# A nanobody against isopentenyldiphosphate isomerase

A protein surface that mixes charges, greasy side chains and exposed backbone is awkward to bind. Covering the greasy parts pays, but every polar group stripped of water along the way needs a new partner. We meet this problem on isopentenyldiphosphate isomerase from Peptococcus, or possibly one domain of it. All structures and binding effects here come from prediction, with nothing measured.

Target sequence: MELWELLDAAGSPTGELHRRGDALPQGRYHAIIGVWTLHRQLKRVLITRRAPEKIICPNRWENTGGSVIAGETAPQAAARELREETGLHSTPGDLIQVATIQNGQVFANCFINYTAQPPDSIVLQAEETVDYRWVSLAEIDAIIAAGHFAEPEIIQYRTCRPFLAQALQDL

Starting nanobody: EVQLVESGGGLVQTGDSLRLSCAASGSIASYNAMAWFRQAPGKQRELVARVFKSGITSYADFAKVRFTISRDTAKQTVYLQMSSLRPEDTAVYYCAVPISLKDYWGQGTQVTVSS

The predicted pose of the binder on its target:
Amino acid sequence: MELWELLDAAGSPTGELHRRGDALPQGRYHAIIGVWTLHRQLKRVLITRRAPEKIICPNRWENTGGSVIAGETAPQAAARELREETGLHSTPGDLIQVATIQNGQVFANCFINYTAQPPDSIVLQAEETVDYRWVSLAEIDAIIAAGHFAEPEIIQYRTCRPFLAQALQDL
Amino acid sequence: EVQLVESGGGLVQTGDSLRLSCAASGSIASYNAMAWFRQAPGKQRELVARVFKSGITSYADFAKVRFTISRDTAKQTVYLQMSSLRPEDTAVYYCAVPISLKDYWGQGTQVTVSS
Repeated sequence: MELWELLDAAGSPTGELHRRGDALPQGRYHAIIGVWTLHRQLKRVLITRRAPEKIICPNRWENTGGSVIAGETAPQAAARELREETGLHSTPGDLIQVATIQNGQVFANCFINYTAQPPDSIVLQAEETVDYRWVSLAEIDAIIAAGHFAEPEIIQYRTCRPFLAQALQDL
Repeated sequence: EVQLVESGGGLVQTGDSLRLSCAASGSIASYNAMAWFRQAPGKQRELVARVFKSGITSYADFAKVRFTISRDTAKQTVYLQMSSLRPEDTAVYYCAVPISLKDYWGQGTQVTVSS
């Protein structure tokens, strides 16, 4: 059973545990993470495509993401999701948090990850994702304009885009 | 603790009808969608039907005419009414719900359609 620690409106832990799938009480929030992985040599961003069998946003492109589970920090959750969804290795301390975005009852902790692993070393999570690409920010913009990016992640992308642009320029 | 329990499967003959049920331990009104999938031996799991929180439904092509998804929020149950069953409908049928952007699955119920 996956448990979440609930947050108050300020994003602070309340100590209350919540079962995933139950409705969140009013005035309670949970934390998620989003990770934008930049390849040091390609100077490109990793995106993955959701499987057609996904109930929400089938076939849409997104960054790496997931919930923060009880007992882990946001950087720990981000490292875990990277390994599970992409096979990329990262330590929590190497992830750079660039934003926190509140959307409804969710706090999204947004990170930049850097990798020098071979671009073709991505290992997709079977039945969850069906493709990956290393893309420029202009290509992500075009994917969004075409309606092919996961809608919940668009706000996160737009908030993070200036940080991604600077990080890519600095490579 | 969120649990999804499918029931109503069994052995039936070609042309029969069958109603599958999926009981949820929590409030199904809070899910953005609920869905039925199936997996035949040696095949990939495939969408059969889904119902969104809005009430809008979506069906795979093979199911559009013969199957109906519905839900009963008072009973915390989603149904799949299957009619005019054929041997190719033989599969394990799974109930699923999305939580955030990840899907959660029940254990499945076997449907076997004989000639």

Numbering runs sequentially along each chain, without an antibody scheme. Each round edits the working design, meaning the best so far, and is compared with it. The starting nanobody has no reliably modelled position on the target, so its residues have no contacts we can assign.

## Positions across the three CDRs

Round 1 puts tryptophan in place of the binder's Arg50, in CDR2. Predicted affinity is lower, and the edit is dropped. A large aromatic ring replaces a flexible cation, but the complex remains too uncertain to say why that hurts.

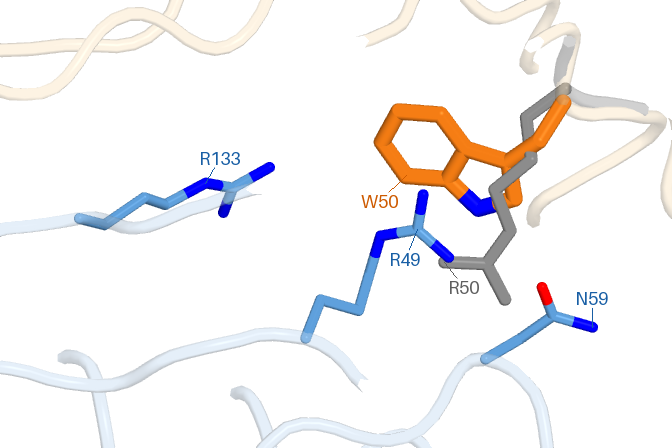
Tryptophan in place of Arg50 with target Arg49, Asn59 and Arg133, the old binder overlaid on the new pose; the old side chain is gray, the new one orange and target residues blue. Dashes in these pictures mark polar contacts in a single prediction; the description keeps to bonds found in a majority of the models.

Round 2 tries histidine in place of the binder's Tyr104, in CDR3. Predicted affinity is about the same, so tyrosine stays. The smaller ring only grazes target Arg20, which seems too little to matter.

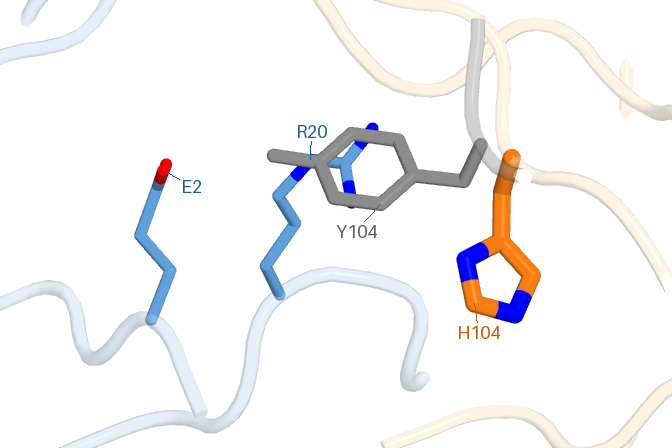
Histidine in place of Tyr104, with target Glu2 and Arg20.

Round 3 returns to CDR2 with valine in place of the binder's Arg50. This variant is predicted to bind more weakly and is set aside. Its placement is again unsettled. Since both a large and a small hydrophobic replacement lose ground, arginine's charge or hydrogen bonding may be useful.

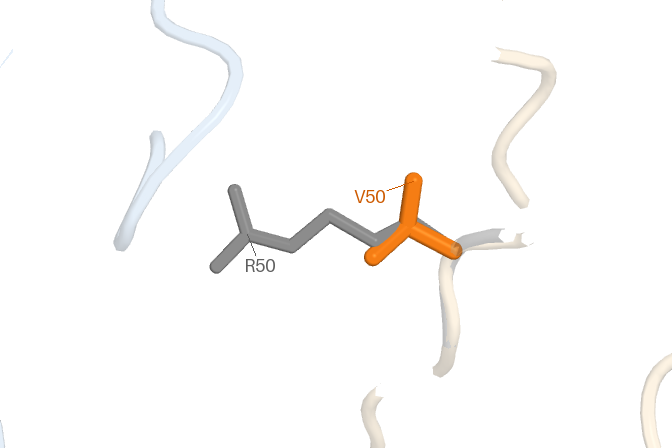
Valine in place of Arg50, the old binder overlaid on the new pose, with no target residue close enough to draw.

In round 4, CDR1 receives histidine in place of the binder's Gly26. The prediction hardly moves, and glycine remains. There is still no dependable complex to interpret.

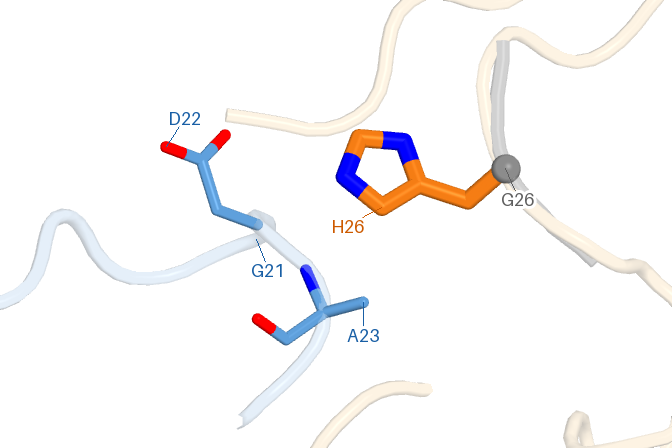
Histidine in place of Gly26 with target Gly21, Asp22 and Ala23, the old binder overlaid on the new pose.

Round 5 reverses a charge in CDR3, with arginine in place of the binder's Asp103. Predicted affinity is lower, and the edit is discarded. Without a trustworthy model, we cannot separate the effect of charge from that of size.

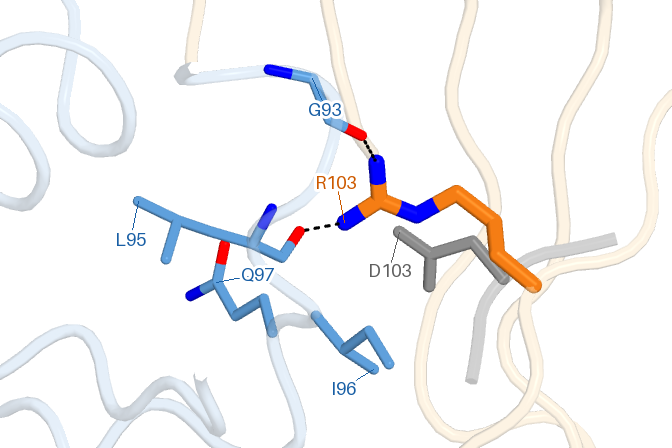
Arginine in place of Asp103 with target Gly93, Leu95, Ile96 and Gln97, the old binder overlaid on the new pose.

## CDR3 and the nearby position 35

Round 6 places histidine in place of the binder's Pro98, in CDR3. The variant is predicted to bind more tightly and becomes the working design. A definite complex now emerges, with His98 against target Ile55 and Ile56. The ring offers these hydrophobic side chains a flat face, and removing proline may also free the loop to take a better shape.

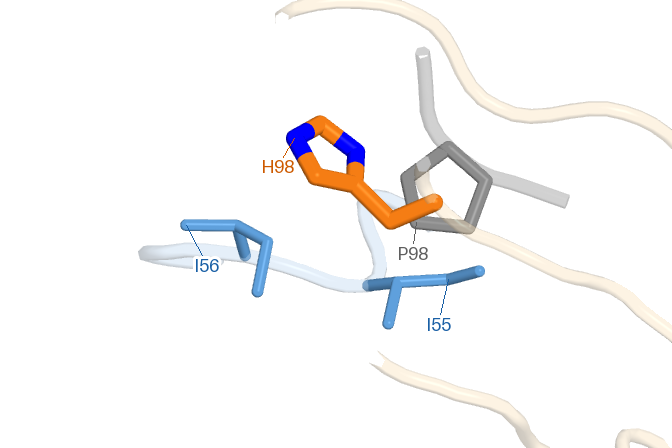
Histidine in place of Pro98, with target Ile55 and Ile56.

Round 7 tests isoleucine in place of the binder's Leu101, which rests on target Ile32 and hydrogen bonds through its backbone to target Arg20. Predicted affinity is lower, so leucine stays. Isoleucine touches target Gly66 but loses both earlier contacts. The two are isomers, which points to shape: branching next to the backbone probably fits this spot poorly.

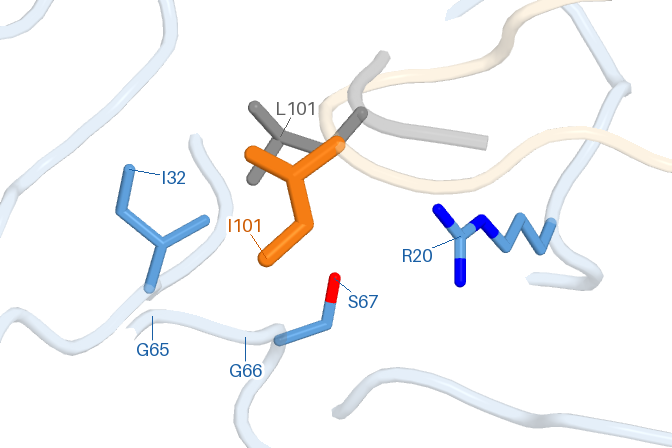
Isoleucine in place of Leu101, with target Arg20, Ile32, Gly65, Gly66 and Ser67.

Round 8 brings leucine in place of the binder's Ala35, a CDR1 residue whose methyl group meets target Ile55. Predicted affinity is far lower, and alanine is retained. The model no longer settles on a complex. A likely reading is that target Ile55 already fills the space, so extra bulk pushes it out.

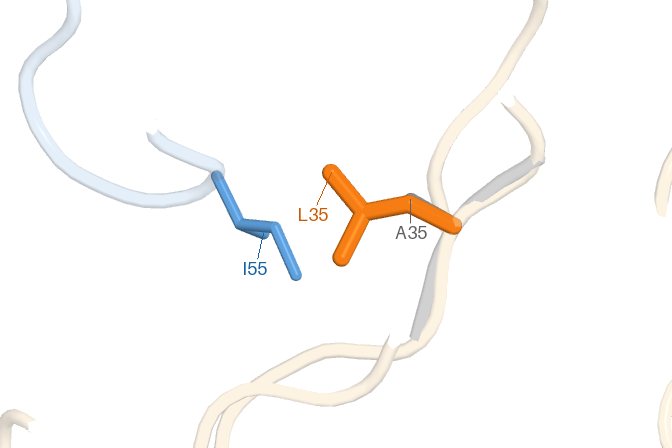
Leucine in place of Ala35 with target Ile55, the variant overlaid on the earlier design's pose.

Round 9 combines three binder edits: methionine in place of Ala35, tyrosine in place of His98 and tryptophan in place of Leu101. Ala35 touches target Ile55, His98 touches target Ile55 and Ile56, and Leu101 meets target Ile32 and Arg20. The variant is predicted to bind far more weakly and is rejected. Its placement becomes unreliable. Crowding at position 35 would echo round 8, but all three side chains grow and any could be responsible.

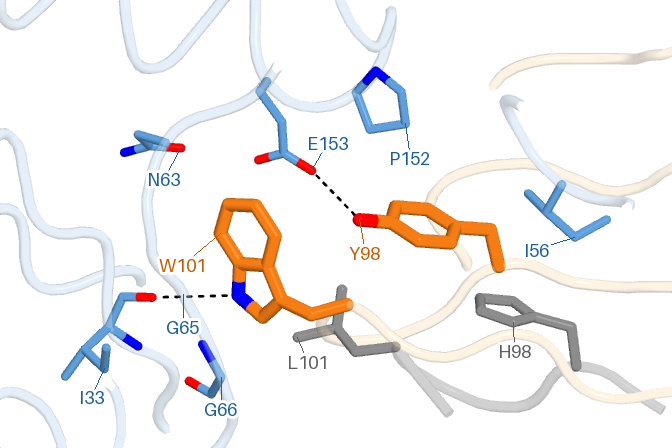
Tryptophan in place of Leu101 and tyrosine in place of His98, with target residues including Ile33, Ile56, Gly65, Gly66 and Glu153.

Round 10 sets glutamine in place of the binder's Asp103, which forms a salt bridge with target Lys54, touches target Ile55 and hydrogen bonds to its backbone. Predicted affinity is far higher, and this becomes the working design.

Gln103 gives up the salt bridge but hydrogen bonds to the backbone of both target Glu53 and Ile55, while lying along Lys54 and Ile55. An amide can donate as well as accept hydrogen bonds, which plausibly suits exposed backbone better than a carboxylate does. Elsewhere, binder Arg45 gains a salt bridge with target Glu53, and binder Ser30 and Tyr31 reach target Ala23 and Gly21, respectively. Some contacts lapse, including the backbone bond from binder Leu101 to target Arg20.

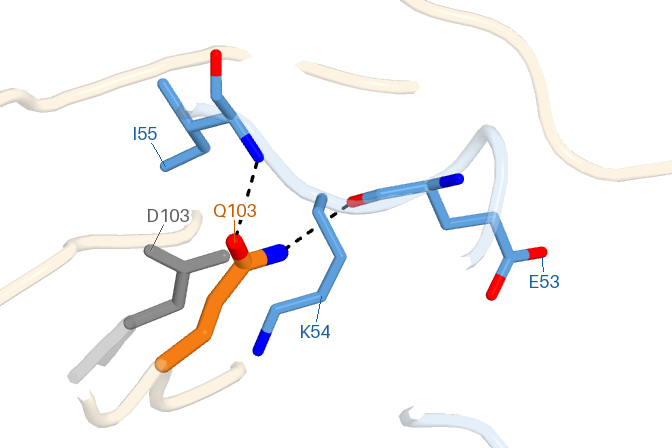
Glutamine in place of Asp103, with target Glu53, Lys54 and Ile55.

Round 11 has proline in place of the binder's Ala35, still in contact with target Ile55. The variant is predicted to bind much more weakly, so it goes no further. No well-defined complex survives. Proline, like leucine, takes more room than alanine, and it may also distort the backbone here.

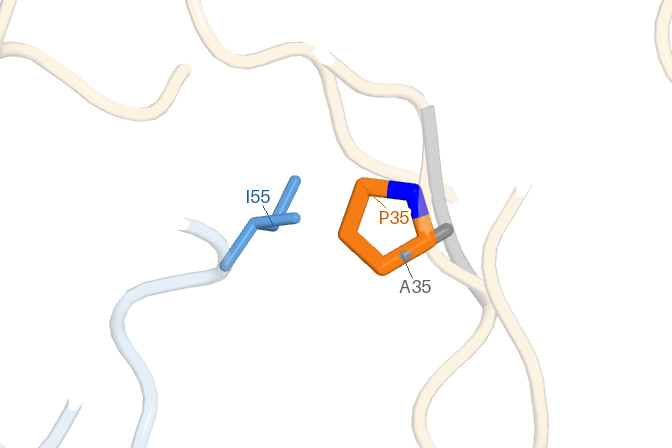
Proline in place of Ala35 with target Ile55, the variant overlaid on the earlier design's pose.

Round 12 edits three consecutive binder residues: phenylalanine in place of Leu101, arginine in place of Lys102 and aspartate in place of Gln103. Leu101 now touches target Ile32 and Gly66. Lys102 pairs with target Glu2 while lying against the like-charged target Arg20, and Gln103 holds the backbone of target Glu53 and Ile55. Predicted affinity is lower, and none of these edits is kept.

Phe101 adds contact with target Gly65, and Arg102 behaves like the lysine. Asp103 regains its salt bridge to target Lys54, but target Glu53 loses its contacts with binder positions 103, 45 and 105. Round 10 makes aspartate the likeliest cause, though this round does not isolate it.

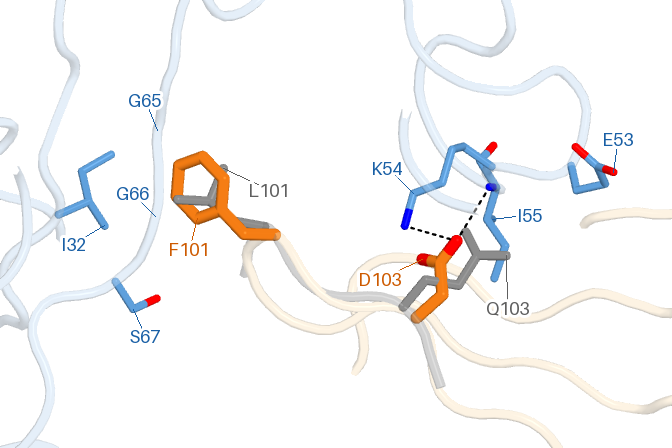
Phenylalanine in place of Leu101 and aspartate in place of Gln103, with target residues including Ile32, Glu53, Lys54, Ile55 and Gly65.

## Aromatic positions and their neighbours

Round 13 uses phenylalanine in place of the binder's Tyr31, whose side chain is in CDR1 and which touches target Gly21. Predicted affinity is essentially unchanged, and the working design stands. Phe31 makes the same contact, suggesting that the hydroxyl contributes little.

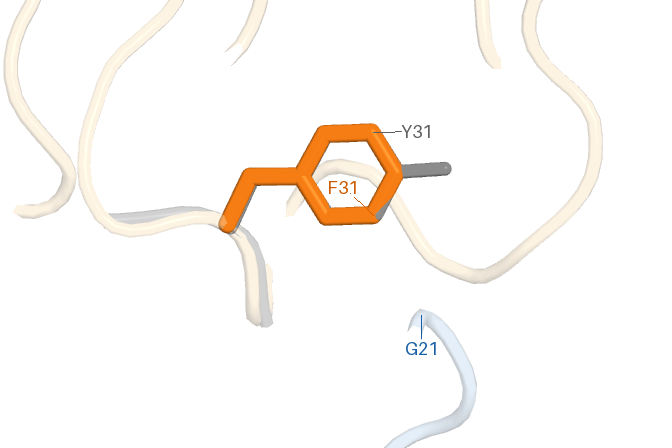
Phenylalanine in place of Tyr31, with target Gly21.

In round 14 the binder takes glutamate in place of Arg50, isoleucine in place of Ala96 and tryptophan in place of Tyr104. Arg50 and Ala96 both touch target Ile55, with Arg50 also bonding to its backbone. Tyr104 touches and hydrogen bonds to target Arg20. Predicted affinity is far lower, and the set is abandoned. The complex becomes uncertain. Losing a hydrogen bond donor and crowding target Ile55 are both plausible causes, and the tryptophan cannot be cleared either.

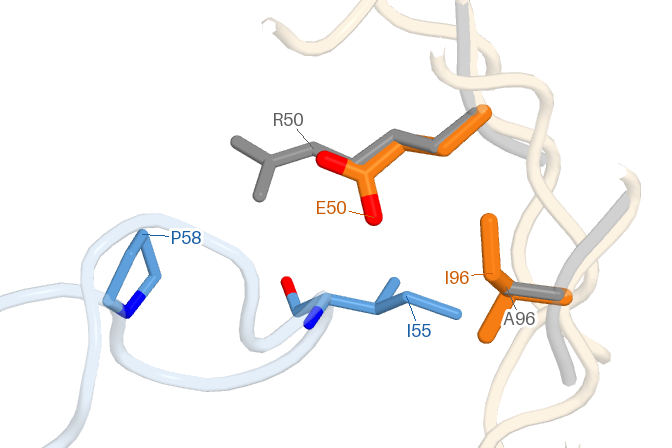
Glutamate in place of Arg50 and isoleucine in place of Ala96 with target Ile55 and Pro58, the variant overlaid on the earlier design's pose.

Round 15 gives the binder phenylalanine in place of Tyr31, glutamate in place of Asn32 and tyrosine in place of Leu101. Tyr31 touches target Gly21, Asn32 has no persistent partner, and Leu101 lies on target Ile32 and Gly66. The variant is predicted to bind more tightly, and all three edits enter the working design.

Phe31 keeps its contact, Glu32 also lacks a partner, and Tyr101 extends to target Gly65. Binder Ala33 now reaches target Ile55, and binder Ser100 gains a hydrogen bond to target Ser67. Glycines leave a flat surface that a ring can cover, so tyrosine is an appealing explanation. The edit at 31 is neutral alone, but the effects of Glu32 and Tyr101 cannot be separated.

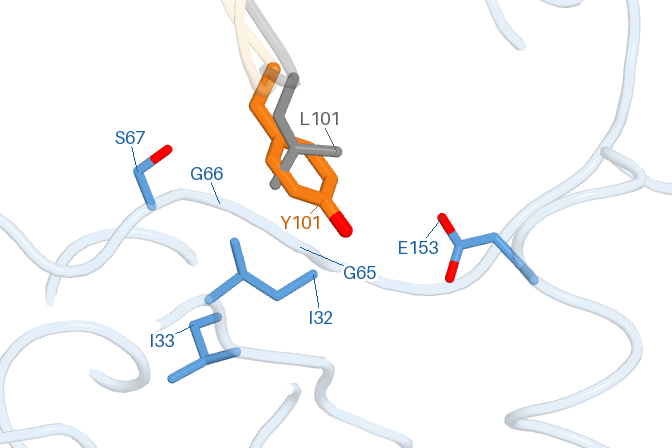
Tyrosine in place of Leu101, with target Ile32, Ile33, Gly65, Gly66, Ser67 and Glu153.

Round 16 makes three binder edits: asparagine in place of Gly26, proline in place of Phe31 and histidine in place of Tyr104. Gly26 brushes target Gly21 and Asp22, Phe31 rests on target Gly21, and Tyr104 lies against target Arg20. Predicted affinity is lower, leaving the working design as it is.

The nanobody shifts. Asn26 only skims target Arg19, while Pro31 and His104 make no lasting contact. Binder Ala29 takes over a backbone bond to target Gly21 from binder Ser27, and binder Ile99 loses its backbone bond to target Arg20. Weaker cover of this target loop may explain the result, though no single edit can be blamed.

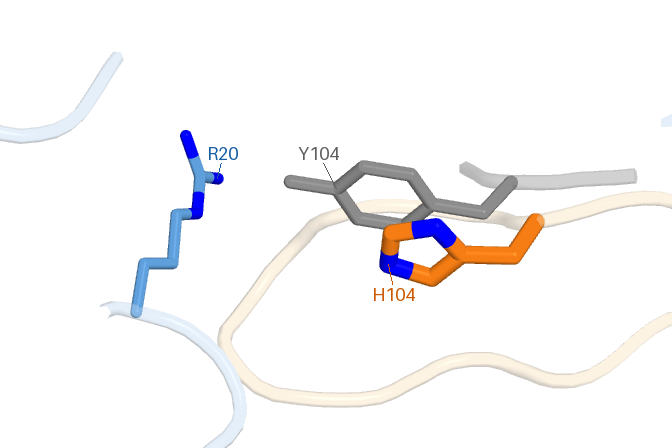
Histidine in place of Tyr104, with target Arg20.

Round 17 introduces alanine in place of Ser30, proline in place of Ser100 and alanine in place of Tyr104 on the binder. Ser30 touches target Ala23, and Tyr104 touches target Arg20. Ser100 lies against target Trp4, bonds through its backbone to target Arg20 and Ser67, and makes a further hydrogen bond to Ser67. This combination is predicted to bind more weakly and is not adopted.

Ala30 keeps its contact, but Ala104 loses the arginine. Pro100, lacking both a hydroxyl and a backbone NH, retains target Trp4 and Arg20 but releases Ser67. The backbone bonds from binder Ser27 and Ile99 also disappear. These losses probably add up.

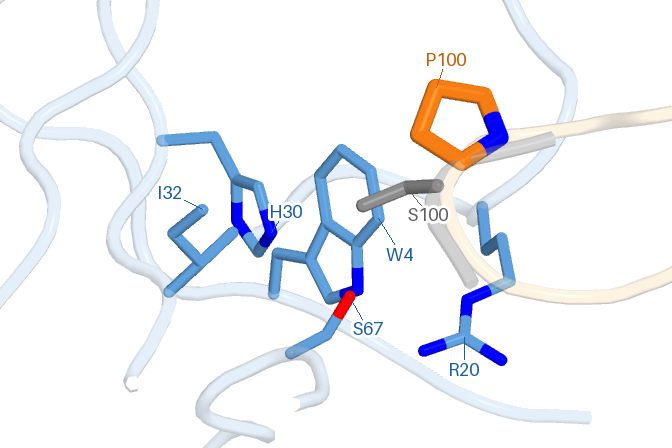
Proline in place of Ser100, with target Trp4, Arg20, His30, Ile32 and Ser67.

Round 18 examines tyrosine in place of the binder's Phe52, a CDR2 residue resting on target Ile56. Predicted affinity stays about level, and phenylalanine is retained. Tyr52 makes the same contact, so the ring appears to be what counts.

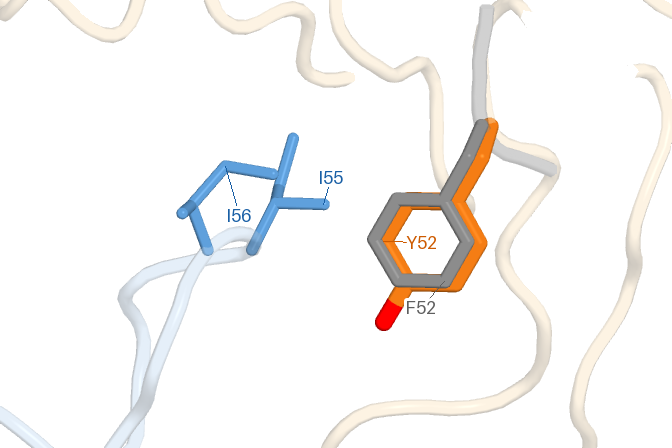
Tyrosine in place of Phe52, with target Ile55 and Ile56.

## The interface as a whole

The best design is the one from round 15, carrying Phe31, Glu32, His98, Tyr101 and Gln103. It is predicted to bind far more tightly than the starting nanobody, with a confidently modelled interface.

Final sequence: EVQLVESGGGLVQTGDSLRLSCAASGSIASFEAMAWFRQAPGKQRELVARVFKSGITSYADFAKVRFTISRDTAKQTVYLQMSSLRPEDTAVYYCAVHISYKQYWGQGTQVTVSS

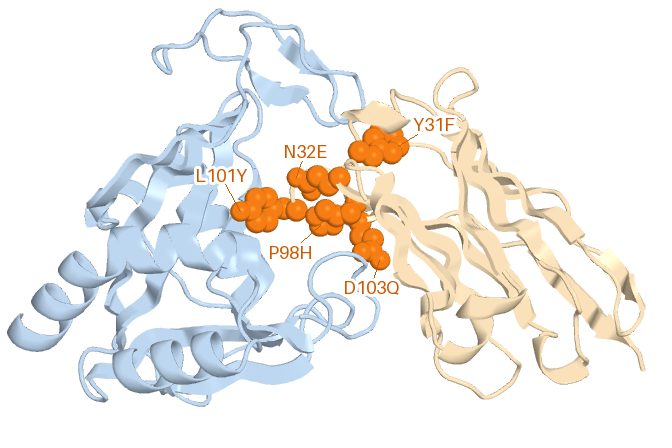
The whole final complex, with the target pale blue, the binder pale orange and side chains that differ from the start as orange spheres.

The predictions favor a close fit around the target loop from Glu53 to Ile56. Target Ile55 is surrounded by binder Ala33, Ala35, Phe37, Arg50 and Ala96, while binder His98 and Phe52 cover target Ile56. The loop's backbone takes hydrogen bonds from binder Arg50 and the neutral amide of Gln103, and binder Arg45 pairs with target Glu53. Position 35 should stay alanine, and probably 96 too. Either charge tried at 103 fares worse than glutamine, and hydrophobic replacements at 50 are disfavored.

Across the rest of the site, the models favor a ring at binder 31 against target Gly21 and serine at binder 100 bonding to target Ser67. Binder Lys102 pairs with target Glu2, and binder Tyr104 lies against target Arg20. Binder 101 accommodates tyrosine over target Ile32, Gly65 and Gly66, whereas isoleucine does worse than leucine. These preferences are less certain where they rest on combined edits. Above all, the predictions argue against crowding target Ile55 or giving up backbone hydrogen bonds for the sake of a salt bridge.